# Side-chain changes in a minibinder against a Peptidase S74 domain-containing protein

The starting design is a 94-residue minibinder that sets three helices against a Peptidase S74 domain-containing protein from Bacillota, possibly a single domain of it.

Target sequence: MQIGRKIYYELTIGDVVLTTLEKLNGINTTKEQDFAMYDALQAYSPEAIGVMQLEYGQYQSDFLTANSWKVDLETGSLIFNYPIFEQPLSIKVEQLESENTSLRSQVSQMETTISNQQSLIDELTLQLGHALLGGAL

Starting binder: SPLTPEENLEKALELIDELGITEPMDKLINDAGPSFFREALWILAAFYATFEENGGDLKKAIEVFKKESKKLFDPKLAKKIIEQFEKGDARLNQ

All structures and binding changes here are computed predictions, not experimental observations.

Binder helix 1 runs from target S61 and L64 to the loop bearing target L24 and N25. Helix 2 follows target L18 through K23 and reaches target Y38 and D39. Helix 3 places its F37 beside target R5 and W69, while binder R38, L41 and W42 gather around target L64.

## Round 1: R38->Y

Binder R38, on helix 3, lies along target L64 to A66, hydrogen-bonding to the target's L64 backbone and N67. Tyrosine gives a predicted loss. The binder shifts and the ring touches only target N67, suggesting that it cannot replace arginine's flexible reach and hydrogen-bond donors.

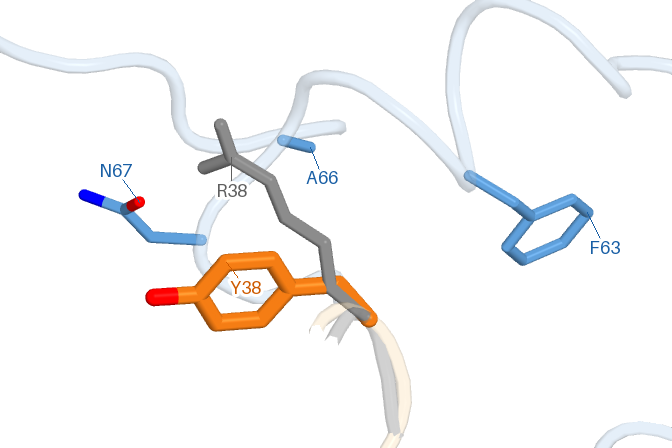
R38->Y near target F63, A66 and N67, with the old binder overlaid on the new pose (old side chain gray, new orange, target residues blue). Dashes in these pictures mark polar contacts in a single prediction; the text counts only contacts that most of the models share.

## Round 2: D17->E

On helix 1, binder D17 touches target L24 and hydrogen-bonds to target N25. The modelled interface improves, and E17 enters the parent sequence. In a shifted pose, glutamate bonds to the backbone of both residues, although binder E23 loses its salt bridge to target K23. The extra methylene probably brings the carboxylate within reach of the loop's backbone.

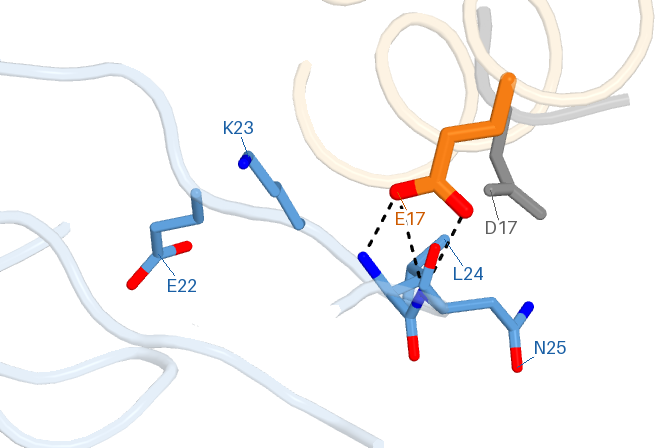
D17->E beside target E22, K23, L24 and N25.

## Round 3: E17->Q

Binder E17, bonded to the backbone of target L24 and N25, becomes a neutral amide. The predicted effect is strongly negative. Glutamine still bonds to both as the pose moves, so charge seems to matter as well as length.

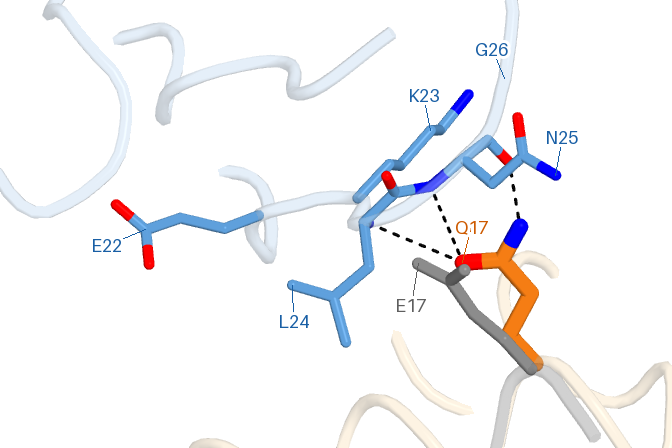
E17->Q against target E22 through G26.

## Round 4: F37->Y

Binder F37 sits among target R5, T19, T20, L21 and W69. Adding a hydroxyl is predicted to stabilize the complex, and Y37 is carried forward. Tyrosine hydrogen-bonds to target R5 and the target T20 backbone, and also touches target F63. This pocket apparently suits a ring with a polar tip.

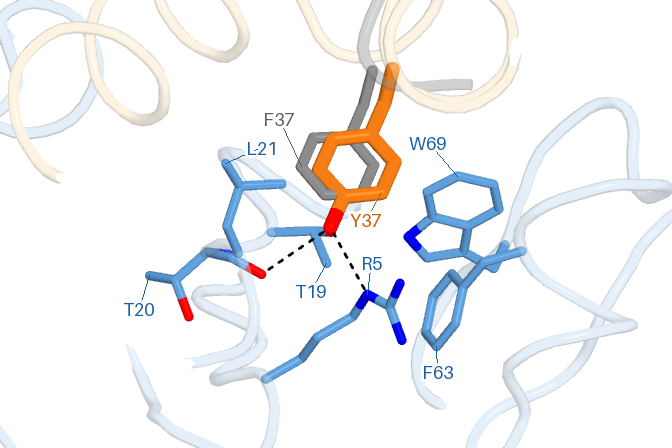
F37->Y among target R5, T19, T20, L21, F63 and W69.

## Round 5: W42->L

Binder W42, on helix 3, rests on target L64 and hydrogen-bonds to its backbone. The predicted effect is about neutral, so tryptophan stays. Leucine keeps the nonpolar contact without the bond, which suggests that covering target L64 is the main job here.

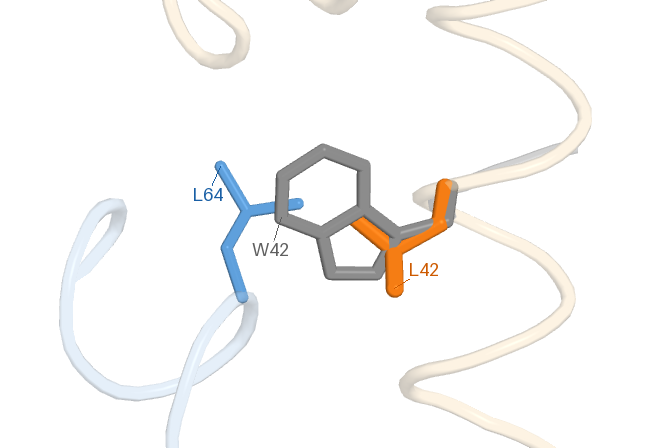
W42->L next to target L64.

## Round 6: E17->I and Y37->M

Binder E17 holds the backbone of target L24 and N25, while binder Y37 bonds to target R5 and T20. Together the substitutions bring a large predicted loss. The binder can no longer be placed reliably. Removing hydrogen-bonding groups at both sites is a plausible cause, but their shares cannot be separated.

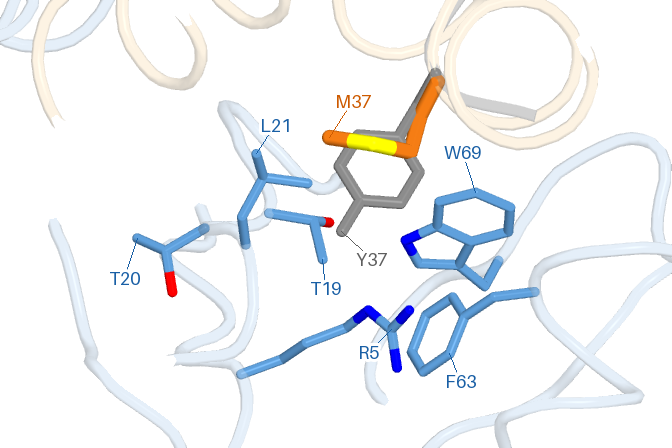
Y37->M overlaid on the earlier pose, near target R5, T20 and W69.

## Round 7: D26->R and I29->T

On helix 2, binder D26 hydrogen-bonds to target Y38 and the backbone of target L21, a residue that binder I29 also touches. The pair is predicted to destabilize the complex severely, and no dependable pose emerges. Arginine may crowd the aspartate's site, and threonine offers the leucine less nonpolar surface; either could be responsible.

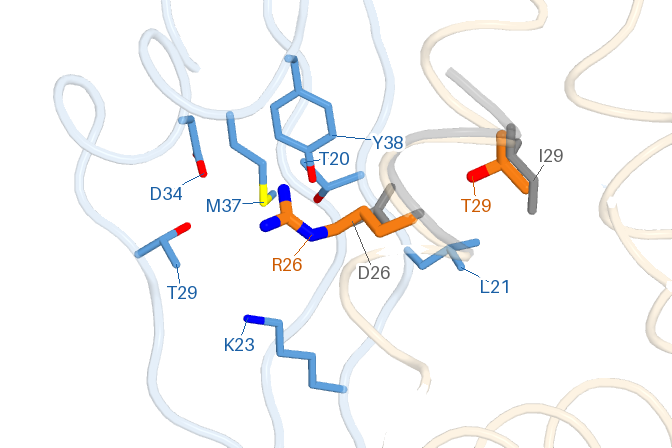
D26->R and I29->T overlaid on the earlier pose, near target L21, M37 and Y38.

## Round 8: L13->Y and R38->Y

Binder L13, on helix 1, contacts target L21, and binder R38 bonds to target T65, A66 and N67. The modelled interface deteriorates sharply. Binder Y13 touches target E22 and bonds to target R5, but binder Y38 only grazes its surroundings. Round 1 makes the missing arginine a likely contributor, leaving the effect at position 13 unresolved.

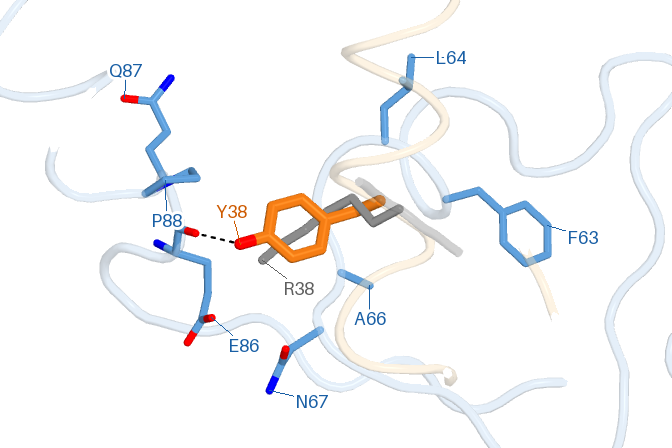
R38->Y near target F63, L64, A66 and N67.

## Round 9: D31->N

Binder D31, on helix 2, lies near another acid, target D39. Neutralizing it produces a large predicted loss. Asparagine finds no lasting partner, the pose shifts, and the salt bridge from binder K27 to target D39 disappears. The local contacts do not explain why removing an apparent repulsion has these effects.

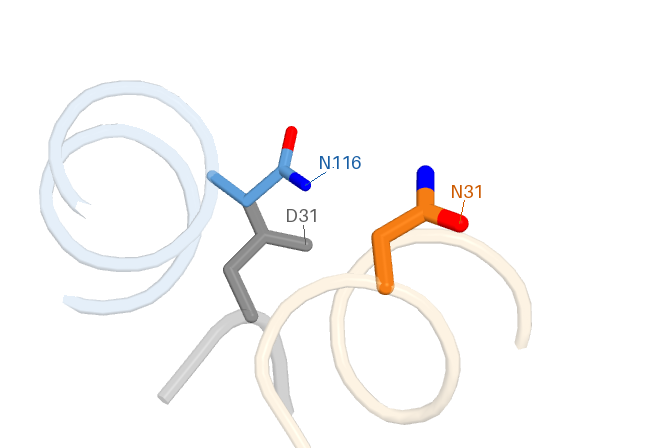
D31->N with target N116, the old binder overlaid on the new pose.

## Round 10: E14->V

Binder E14, on helix 1, leans against target L24. The modelled interface is essentially unchanged, and the parent sequence keeps glutamate. Valine touches the same leucine, so the contact probably needs no charge.

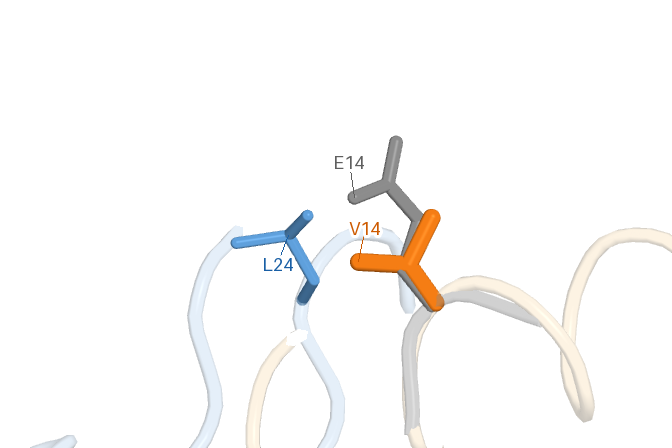
E14->V beside target L24, the old binder overlaid on the new pose.

## Round 11: D26->L and W42->F

Binder D26 hydrogen-bonds to target L21 and Y38, and binder W42 to target L64. The predicted effect is heavily negative. Both replacements keep their neighbours but lose the bonds, and binder L9 and L13 lose contacts too. Since leucine is tolerated at position 42, the aspartate is the likelier cause, though neither substitution is tested alone.

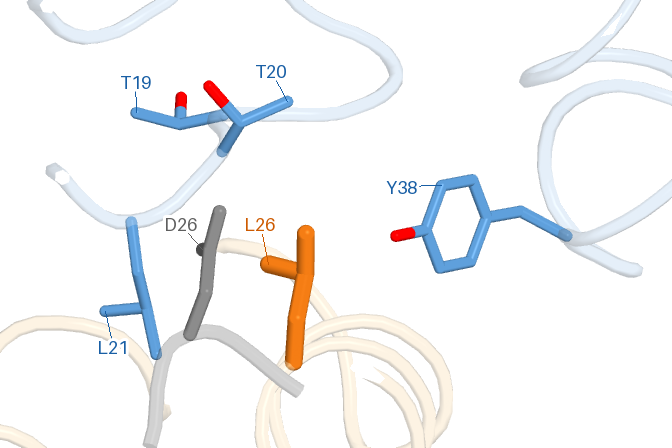
D26->L among target T19, T20, L21 and Y38.

## Round 12: L13->A and W42->F

Binder L13 and W42 cover target L21 and L64, respectively. Shrinking both is predicted to destabilize the complex greatly. Alanine makes no consistent contact, phenylalanine stays on target L64 without a hydrogen bond, and the binder moves. Lost bulk at position 13 may matter, but F42, shared with round 11, remains a suspect.

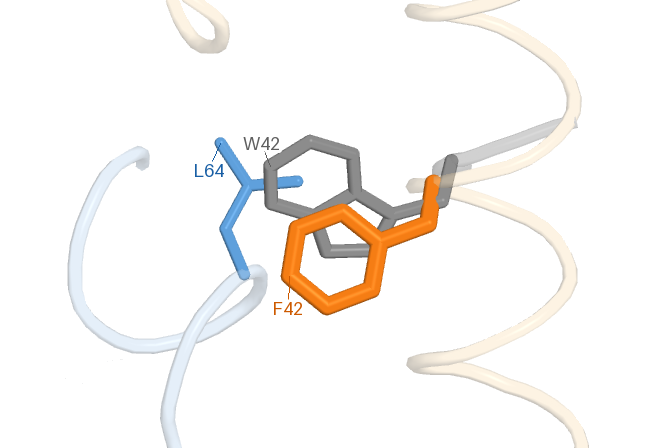
W42->F against target L64.

## Round 13: E23->Q and K27->Y

On helix 2, binder E23 touches target M37, and binder K27 forms a salt bridge with target D39. The result is a predicted gain, and both substitutions join the parent sequence. Glutamine hydrogen-bonds to target K23, while tyrosine lies against target M37 and Y38. Together these contacts appear to outweigh the lost salt bridge.

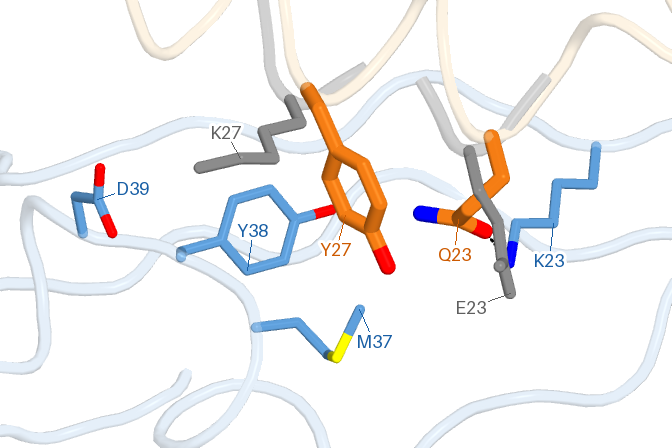
E23->Q and K27->Y with target K23, M37, Y38 and D39.

## Round 14: E17->S and R38->M

Binder E17 bonds to target L24 and N25, and binder R38 to target T65 through N67. A large predicted loss follows, with the binder's placement uncertain. Serine is probably too short for the loop, and methionine lacks arginine's donors, so both may contribute.

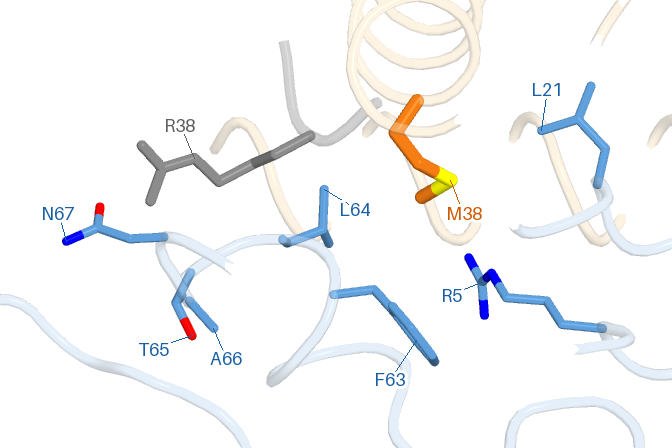
R38->M overlaid on the earlier pose, near target F63 through N67.

## Round 15: Q23->V

Binder Q23 hydrogen-bonds to target K23. With valine, the modelled interface deteriorates drastically, leaving no trustworthy pose to inspect. Valine cannot make that bond, and its branched side chain may also sit poorly in helix 2.

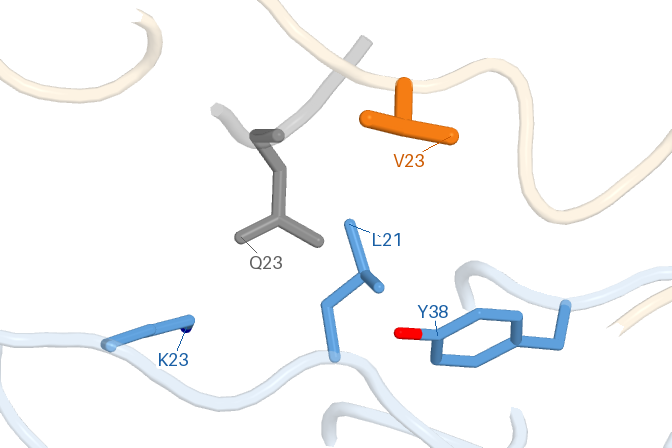
Q23->V overlaid on the earlier pose, near target L21, K23 and Y38.

## Round 16: L13->I and D26->N

Binder L13 now only brushes target E22 and L24, while binder D26 bonds to target L21 and Y38. The predicted effect is strongly negative. Isoleucine remains peripheral; asparagine keeps the backbone bond to target L21 but loses the bond to target Y38. The pose shifts, and binder Q23 and Y27 lose their partners. This hints at a need for the carboxylate, without clearing isoleucine.

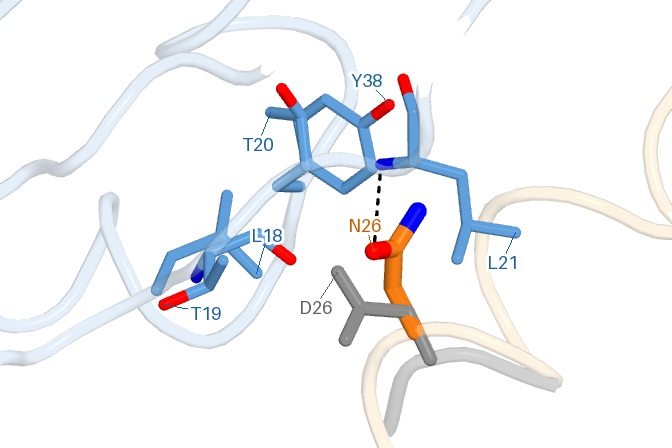
D26->N near target L21 and Y38, the old binder overlaid on the new pose.

## What the target wants

The best design comes from round 13. It carries D17->E, E23->Q, K27->Y and F37->Y, with a confidently modelled interface and a large predicted gain over the start.

Final binder: SPLTPEENLEKALELIEELGITQPMDYLINDAGPSFYREALWILAAFYATFEENGGDLKKAIEVFKKESKKLFDPKLAKKIIEQFEKGDARLNQ

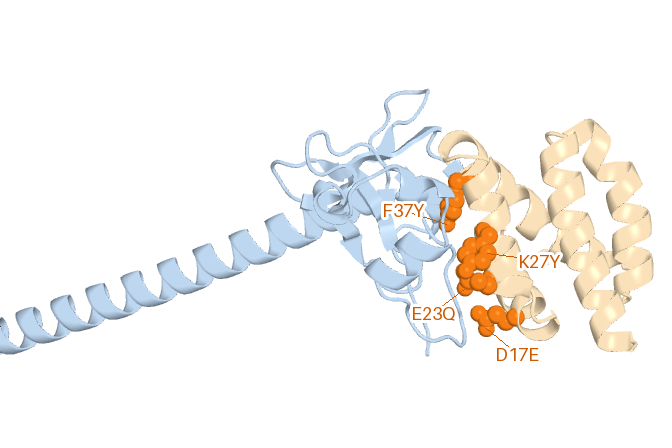
The final complex, target pale blue and binder pale orange, with side chains that differ from the start as orange spheres.

The predictions favor binder side chains that hydrogen-bond to the target's backbone: a long acid at 17, tyrosine at 37 and arginine at 38. Aspartate at 26 seems to belong with them, though that evidence comes only from paired substitutions. On helix 2 they also favor glutamine at 23 together with tyrosine at 27, which covers target M37 and Y38.

Binder positions 14 and 42 look more forgiving, accepting valine and leucine, respectively, against target leucines. The predictions argue against neutralizing binder E17 or D31, placing valine at 23, or trading the polar anchors for side chains that offer only nonpolar contact.